Scientist: The surface this nanobody covers is mostly helical, with hydrophobic side chains among polar ones and a loop alongside. It belongs to a YdhG-like domain-containing protein from Stappiaceae.

The target is: MDALPPQAAGSLERLRQVILQTVEDDPAISQPIETLKWGEIAFVPTARSGGTTLRIAWKKKKPDFVGLFFHCGTNVSEQIDQFVPKECELDGRRGALFPLAKPLPEAAIKMIAALVLTYRRR

The starting nanobody is: EVQLVESGGRLVRTGGSLRLSCAASGFIDSIGLMGWFRQAPGKEREVVAAIIVRHGVTWHADFVKGRFTISRDNAKNTVYLQMNSLKPEDTAVYYCAAGPRLTRRSSETYWGQGTQVTVSS

Backbone model:
């Protein structure tokens, strides 16, 4: 996060706050461990929640976006396809990218976070 | 199997309000999403709002944001669509949908038979 363009840093922090709000508001999601993995923020779910790790990052290869990332073996991308705005991208089965020039689609982000952080609990 | 029964569609005036209900029977653990779609004559069916059943997280299409609200009865497998500030372009058959994903092309998506909403000038 320390070497981020200012606009990306702001969007990434807002993205982080939306994820934290989702966790706080949803009793089905036990508090995940927030940590850094390879310099990127990661939310590691508890065994009780049964989810998989959710990461957020800005990537140099896609400088106009911030992203949510999750394991490619999940079905989350298929579940959310209709709810992600057209100006956003699904990054294969591994995540979603949100343009820095647009407000974050907070409702879609909350859906993604809830699904990923409880993925195996179905 | 899951069966979905919509109710509440009727004729209302522009600016009016209406509440749709969708009761799910035969609910099983595999239903993750519920939502509302609508289809006007000659148009494709489009998603209006959705809710993650287990979590209560909601989503609304931009064309209804601020006017329609999806909600769920915590004690029942029932979802509602509160429709305020209705416009003639909201006239459509409204369908309830449920399943692990909400698409017309998935055999895992259950659909109700629809309820007609008509908004007069």
């Amino acid at each position: 996060m320390d070497a981020l363009p200012p606009q990306a840093a702001g969007s990434l922090e807002r993205l982080r706050q939306v994820i934290l709000q989702t966790v706080e508001d949803d009793p089905a999601i036990s508090q995940p461990i927030e940590t850094l993995k390879w310099g990127e923020i990661a939310f590691v779910p508890t065994a009780r929640s049964g989810g998989t790790t959710l990461r957020i990052a800005w990537k140099k290869k896609k400088p106009d976006f911030v992203g949510l990332f999750f394991h490619c073996g999940t079905n989350v991308s298929e579940q959310i396809d209709q709810f992600v705005p057209k100006e956003c991208e699904l990054d294969g089965r591994r995540g979603a990218l949100f343009p820095l020039a647009k407000p974050l689609p907070e409702a879609a982000i909350k859906m993604i976070a809830a699904l990923v952080l409880t993925y195996r609990r179905r | 199997e899951v069966q979905l029964v919509e109710s509440g569609g009727r004729l209302v005036r522009t600016g009016g309000s209406l509440r749709l209900s969708c009761a799910a029977s035969g609910f099983i653990d595999s239903i993750g999403l519920m939502g509302w779609f609508r289809q006007a004559p000659g148009k494709e069916r489009e998603v209006v709002a959705a809710i993650i059943v287990r979590h209560g997280v909601t989503w609304h299409a931009d064309f209804v944001k601020g006017r329609f609200t999806i909600s769920r009865d915590n004690a029942k497998n029932t979802v509602y669509l509160q429709m305020n500030s209705l416009k003639p372009e909201d006239t459509a058959v409204y369908y309830c949908a449920a399943g692990p994903r909400l698409t017309r092309r998935s055999s895992e998506t259950y659909w109700g038979q629809g309820t007609q909403v008509t908004v007069s000038s």

How do they meet?

Colleague: Numbering each chain sequentially, without an antibody scheme, the binder's CDR2 lies across target F83, M111 and L115 and reaches D26, while CDR3 meets target E78 and Q79. The structures and every effect on binding are computed predictions, not measurements.

Scientist: Does the binder substitution A50→Y, in CDR2, compromise recognition of the target?

Colleague: Yes, predicted recognition is compromised. The alanine rests against target F83, and with tyrosine there is no reliable bound arrangement. The ring probably lacks room, and the start remains the running best.

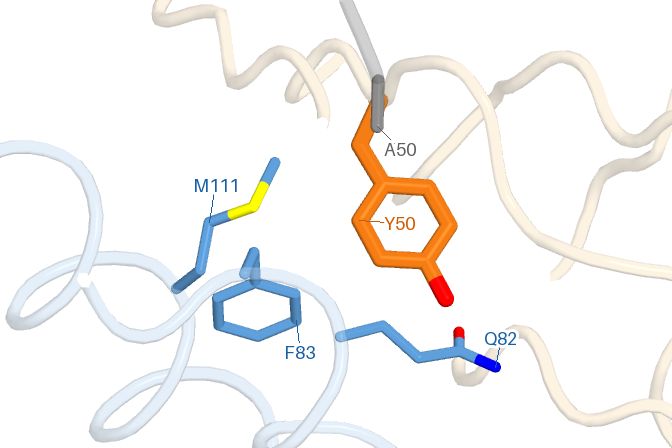
A50→Y is shown with the old side chain gray, the new one orange, and target Q82, F83 and M111 blue. The close-ups each come from a single predicted structure, whose polar contacts are dashed; the description keeps to bonds found in a majority of the models.

Scientist: If A50→M were made instead, would binding suffer?

Colleague: No, it is predicted to hold about steady. Methionine also lies against target F83, so a flexible chain may fit where a rigid ring cannot. With nothing gained, alanine stays.

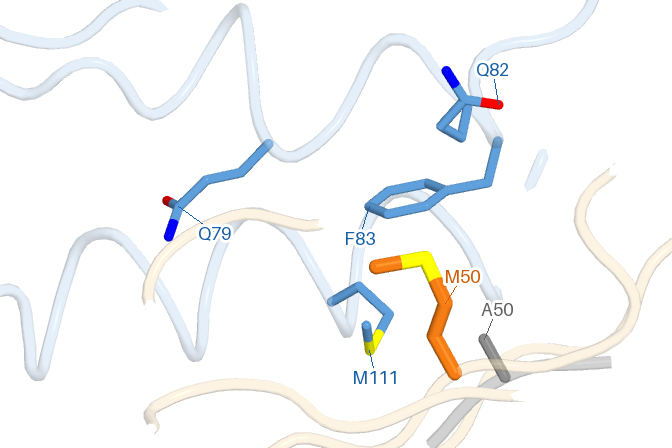
A50→M is shown with target Q79, Q82, F83 and M111.

Scientist: Does L33→Y, in CDR1, hurt or help?

Colleague: It hurts predicted binding. The leucine only grazes target Q79, F83 and M111, yet tyrosine leaves the binder's placement uncertain, perhaps by crowding that patch. Leucine stays.

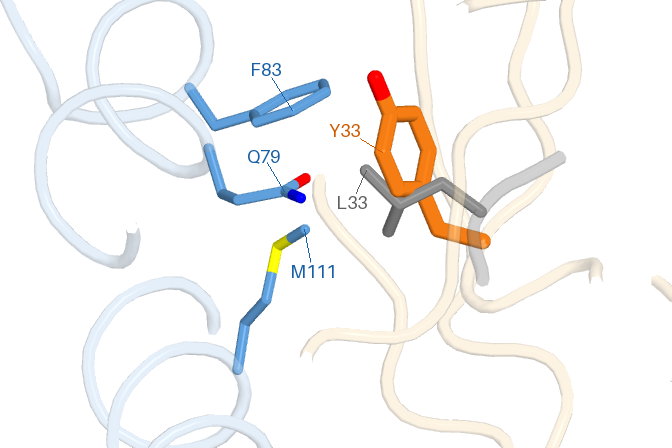
L33→Y is shown with target Q79, F83 and M111.

Scientist: How does R54→G, in CDR2, affect affinity?

Colleague: Predicted affinity increases greatly, making this the running best. The arginine sits close to target R121, positive against positive, whereas glycine just brushes target A28. The binder shifts, bringing its L33 and F37 onto target F83 and its V47 onto P85. Binder W59 leaves F83, and binder R101 loses its salt bridge to E78. Relief of repulsion is a likely cause, though glycine's flexibility may contribute.

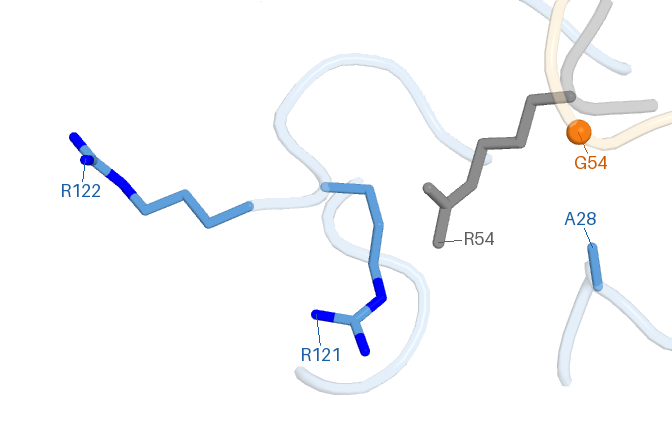
R54→G is shown with target A28, R121 and R122.

Scientist: On that background, does A50→H compromise recognition?

Colleague: Yes, severely, in the prediction. Alanine now fits against target F83 and M111, and histidine gives no dependable pose. As with tyrosine, a ring seems hard to accommodate, so alanine stays.

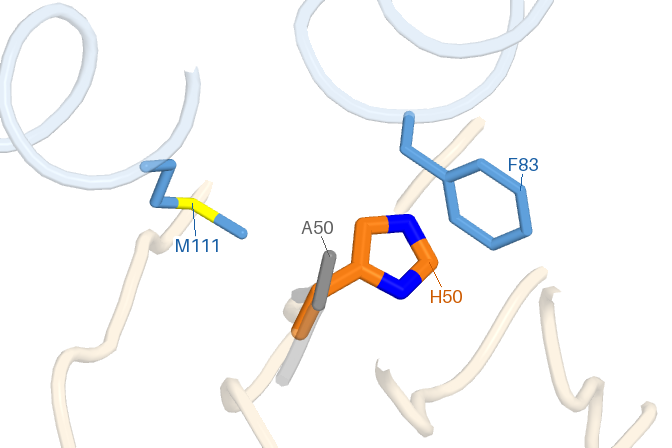
A50→H is shown with target F83 and M111.

Scientist: Would binding suffer with G35→P, in CDR1?

Colleague: Yes, modelled binding suffers badly, so glycine stays. Either residue only skims target F83, but with proline the binder moves. Its V57 gains target D26 and its W59 regains F83, while its L33, F37 and V47 come off L115, F83 and P85, respectively. Proline may distort the backbone supporting that face.

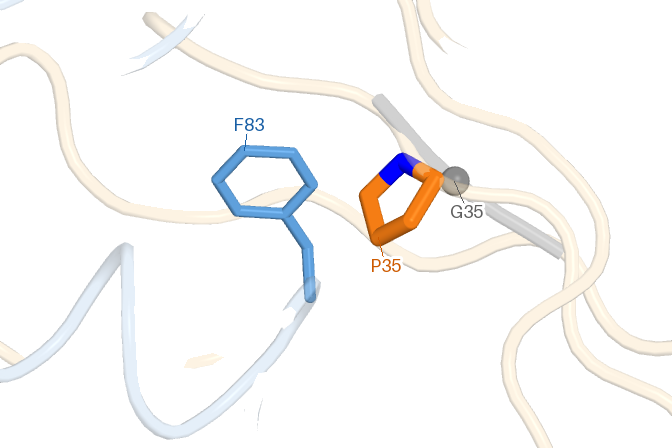
G35→P is shown with target F83.

Scientist: Say whether W59→V in CDR2, together with T109→S in CDR3, hurts or helps.

Colleague: The pair hurts predicted binding greatly and is dropped. In the running best, the tryptophan spans target V84, E87, A108 and M111 and hydrogen-bonds to E87, while the threonine hydrogen-bonds to target Q82. The variant cannot be placed reliably. Valine probably covers too little surface, but the two effects cannot be separated.

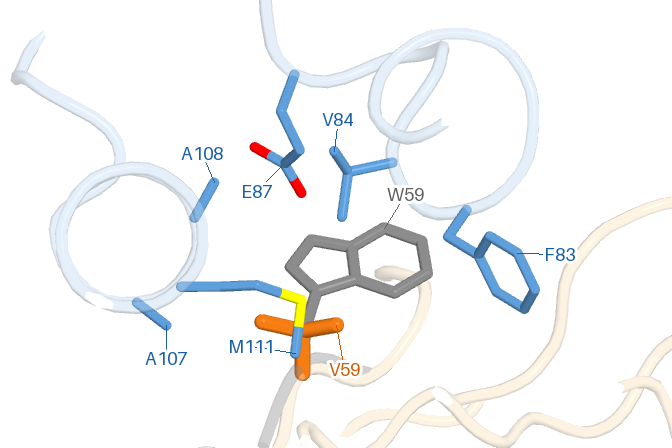
W59→V is shown laid onto the earlier design's pose, with target F83, V84, E87, A108 and M111.

Scientist: What do L33→H and W59→I together do to affinity?

Colleague: Computed affinity falls sharply, and neither is kept. Binder L33 now lies against target Q79, F83 and L115. This step makes it more polar and also removes the broad tryptophan ring, leaving no convincing pose. Either change could weaken the hydrophobic packing.

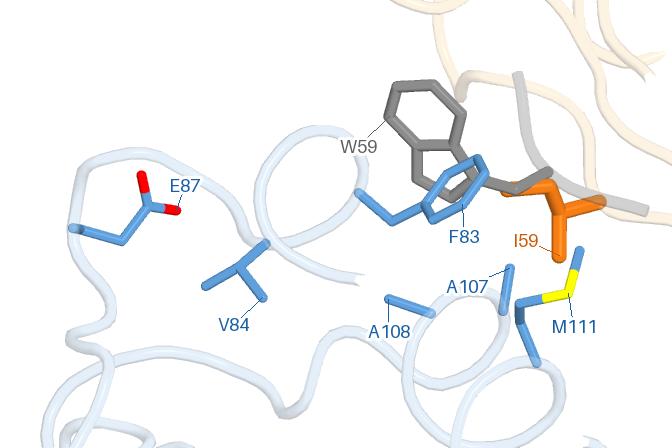
W59→I is shown with target F83, V84, E87, A108 and M111.

Scientist: Does G35→M, with P100→R in CDR3, compromise recognition?

Colleague: Yes, predicted recognition is far poorer, so both are dropped. The glycine has only glancing contact with target F83, and the proline with N75 and Q79. The variant's placement is uncertain, and those light contacts explain little. Added bulk or an altered loop shape could be responsible.

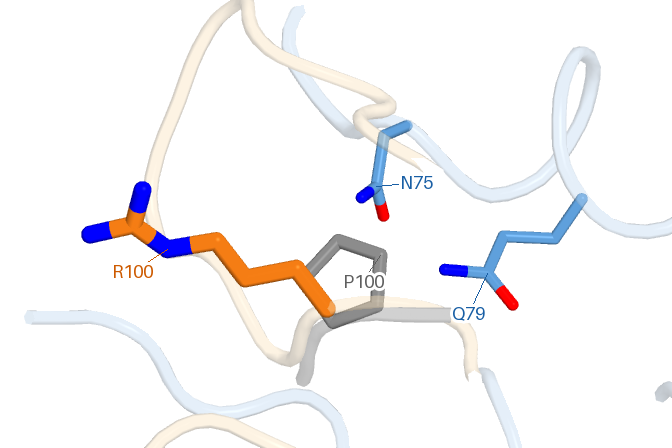
P100→R is shown with target N75 and Q79.

Scientist: If H55→V and W59→K were both made in CDR2, would binding suffer?

Colleague: Yes, it is expected to suffer greatly, and the running best stands. The histidine hydrogen-bonds to target D26 and T118 and nestles against A28 and I29. No trustworthy pose emerges for the variant. Valine's side chain cannot make those bonds, and lysine puts a charge where a ring meets mostly hydrophobic surface, so either may be to blame.

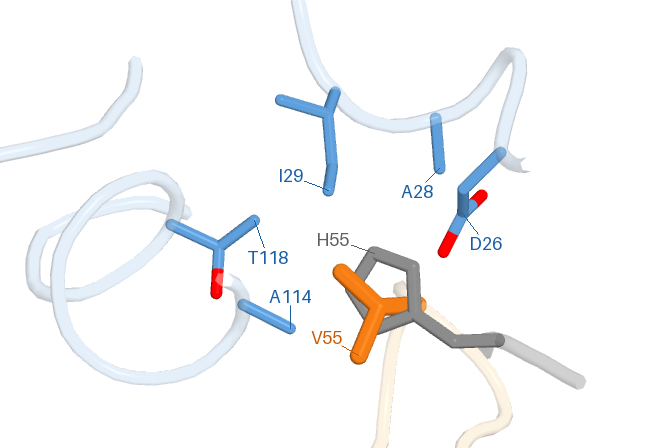
H55→V is shown with target D26, A28, I29, A114 and T118.

Scientist: Does G99→E, in CDR3, hurt or help?

Colleague: Neither, by prediction, and glycine stays. It grazes target Q79 and F83, whereas glutamate packs against F83. Binder H55 loses its bond to target T118 and binder L102 leaves V76, but binder R104 also escapes the like charge of R120. These changes may offset one another.

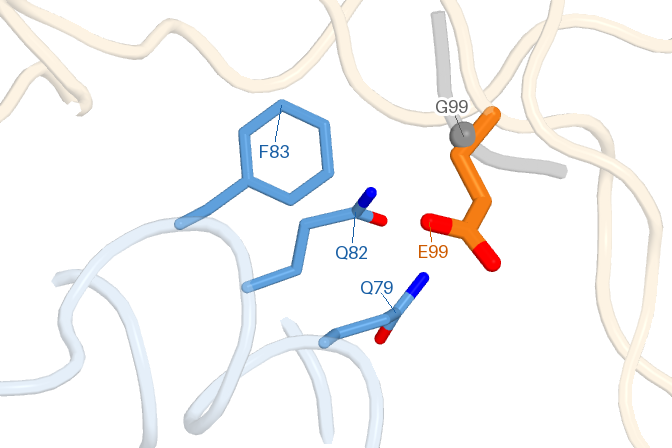
G99→E is shown with target Q79, Q82 and F83.

Scientist: Evaluate the effect of G56→R, in CDR2, on affinity.

Colleague: Predicted affinity increases, and this becomes the running best. Glycine has no lasting contact, while arginine lies against target P27 and hydrogen-bonds through its own backbone to D26. Engaging this acidic edge plausibly outweighs the lost backbone bond from binder S106 to target N75.

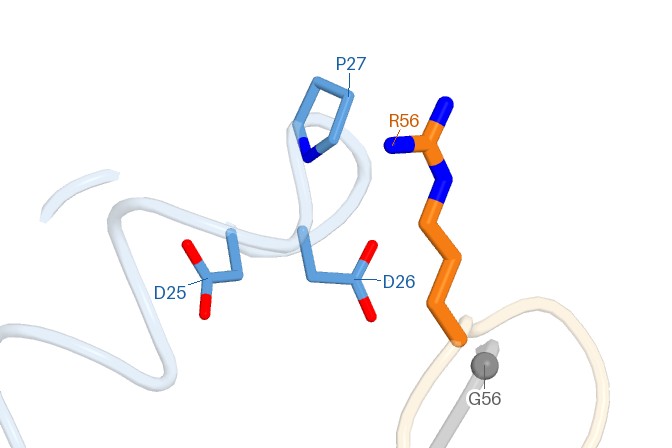
G56→R is shown with target D25, D26 and P27.

Scientist: Does T103→S, in CDR3, compromise recognition?

Colleague: No, modelled recognition is essentially unaffected. Threonine's backbone bonds to the backbone of target N75, while serine's bonds to target Y119. It looks like an even trade, and threonine stays.

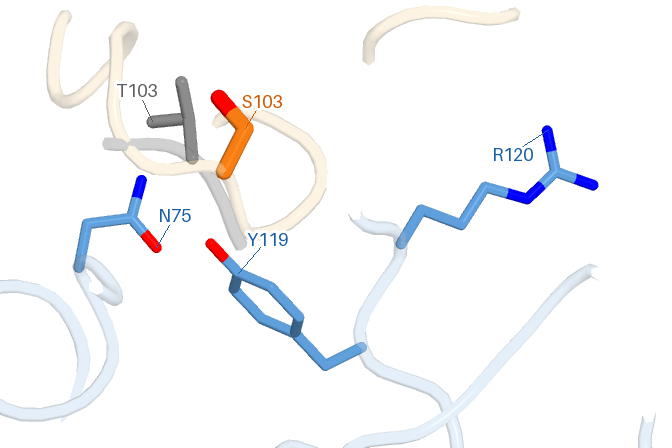
T103→S is shown with target N75, Y119 and R120.

Scientist: Would binding suffer with R104→P, next along the loop?

Colleague: No, predicted binding actually improves, and proline is carried forward. Arginine brushes target H71 and G73, and proline brushes Q82. The binder repositions so that its W59 lies on target F83 and hydrogen-bonds to that residue's backbone, while its L33 leaves Q79 and its F37 leaves Q82 and F83. With so little direct contact, proline may act through loop shape or by removing a positive charge.

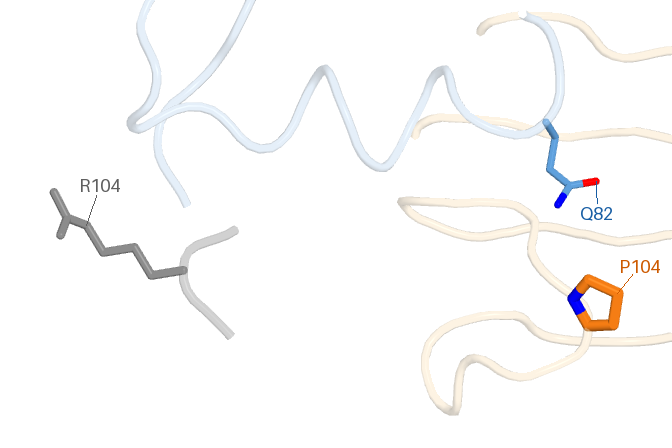
R104→P is shown with target Q82, the old binder laid onto the new pose.

Scientist: Say whether G32→I in CDR1, with R101→V in CDR3, hurts or helps.

Colleague: The pair helps predicted binding and joins the running best. Isoleucine lightly meets target Q79 and L115, where glycine has no stable contact. Arginine's salt bridge to target E78, present again by this step, gives way to valine packing against E78 and Q79. Binder F37 regains target Q82, and binder R105 forms a salt bridge with D81. Binder R56 loses its bond to D26, and binder V57 leaves A114. Neither substitution can be credited alone.

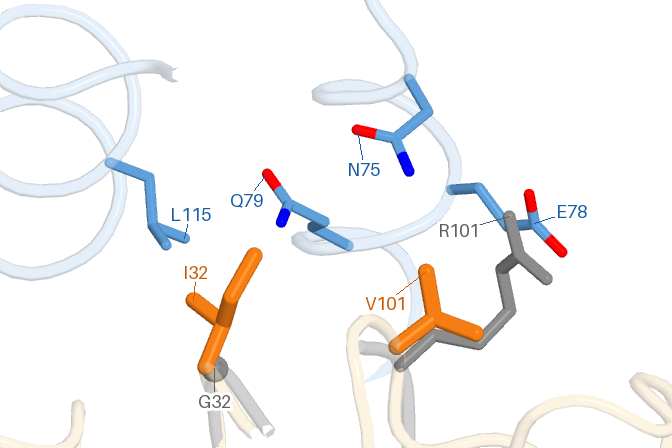
R101→V and G32→I are shown with target N75, E78, Q79 and L115.

Scientist: What does P100→K do to affinity?

Colleague: It has no discernible effect on computed affinity, so proline stays. Both residues bond to target Q79 through their backbone. Lysine adds packing against target R122, but the bridge from binder R105 to D81 is lost.

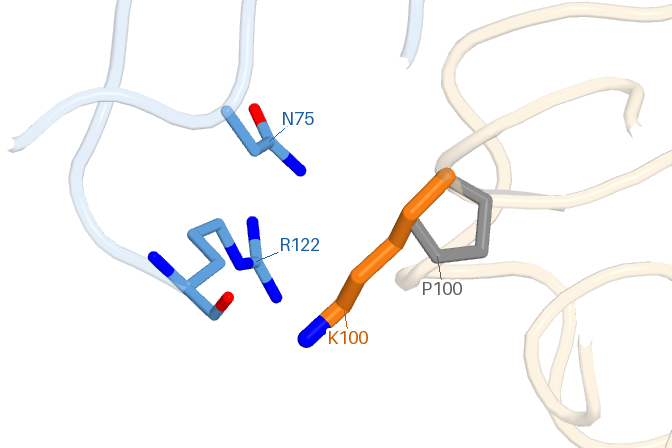
P100→K is shown with target N75 and R122.

Scientist: Does V101→A compromise recognition?

Colleague: No, predicted recognition is about the same, and valine stays. Alanine keeps the packing against target Q79 but not E78. Binder R105 loses its bridge, while binder R56 and V57 regain target D26 and A114, perhaps compensating.

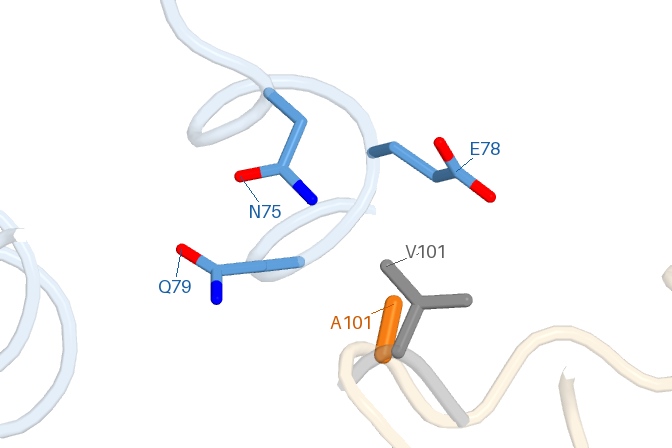
V101→A is shown with target N75, E78 and Q79.

Scientist: If V101→L were made, would binding suffer?

Colleague: No, it is expected to hold steady, and valine again stays. Leucine also keeps target Q79 without E78, suggesting that this position tolerates aliphatic side chains of several sizes.

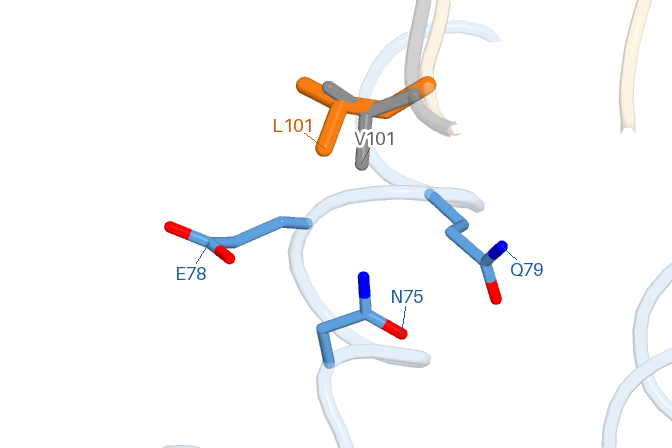
V101→L is shown with target N75, E78 and Q79.

Scientist: Which design is best overall?

Colleague: The one carrying G32→I, R54→G, G56→R, R101→V and R104→P. Its predicted binding is far better than the start's, and its interface is modelled with confidence.

Its sequence is: EVQLVESGGRLVRTGGSLRLSCAASGFIDSIILMGWFRQAPGKEREVVAAIIVGHRVTWHADFVKGRFTISRDNAKNTVYLQMNSLKPEDTAVYYCAAGPVLTPRSSETYWGQGTQVTVSS

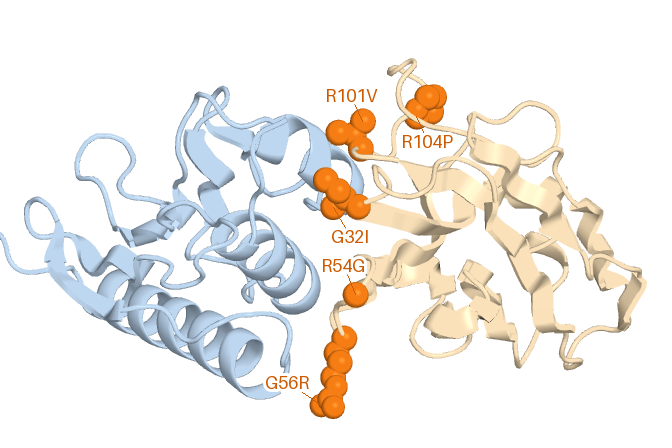
The whole final complex is shown with the target pale blue, the binder pale orange, and side chains that differ from the start as orange spheres.

Scientist: So what does this target want from a binder?

Colleague: The predictions favor hydrophobic cover over target F83, M111 and L115, supplied by binder L33, A50, I52, V57 and W59. Position 50 suits a small or flexible side chain. Tryptophan at 59 offers both a broad ring and a hydrogen bond, though the replacements for it all come paired with other substitutions.

Around that core, they favor binder H55 bonding to target D26, and binder R56 resting on P27 while bonding to the backbone of D25. Glycine is preferred at binder position 54 and proline at 104. On the other flank, binder F37 and V47 meet target Q82, the backbone at 100 and an aliphatic residue at 101 meet Q79, and binder R105 pairs with D81, although that bridge seems dispensable.

They disfavor rings at binder position 50, tyrosine at 33, proline at 35, and arginine at 54, where it faces the target's own positive charge.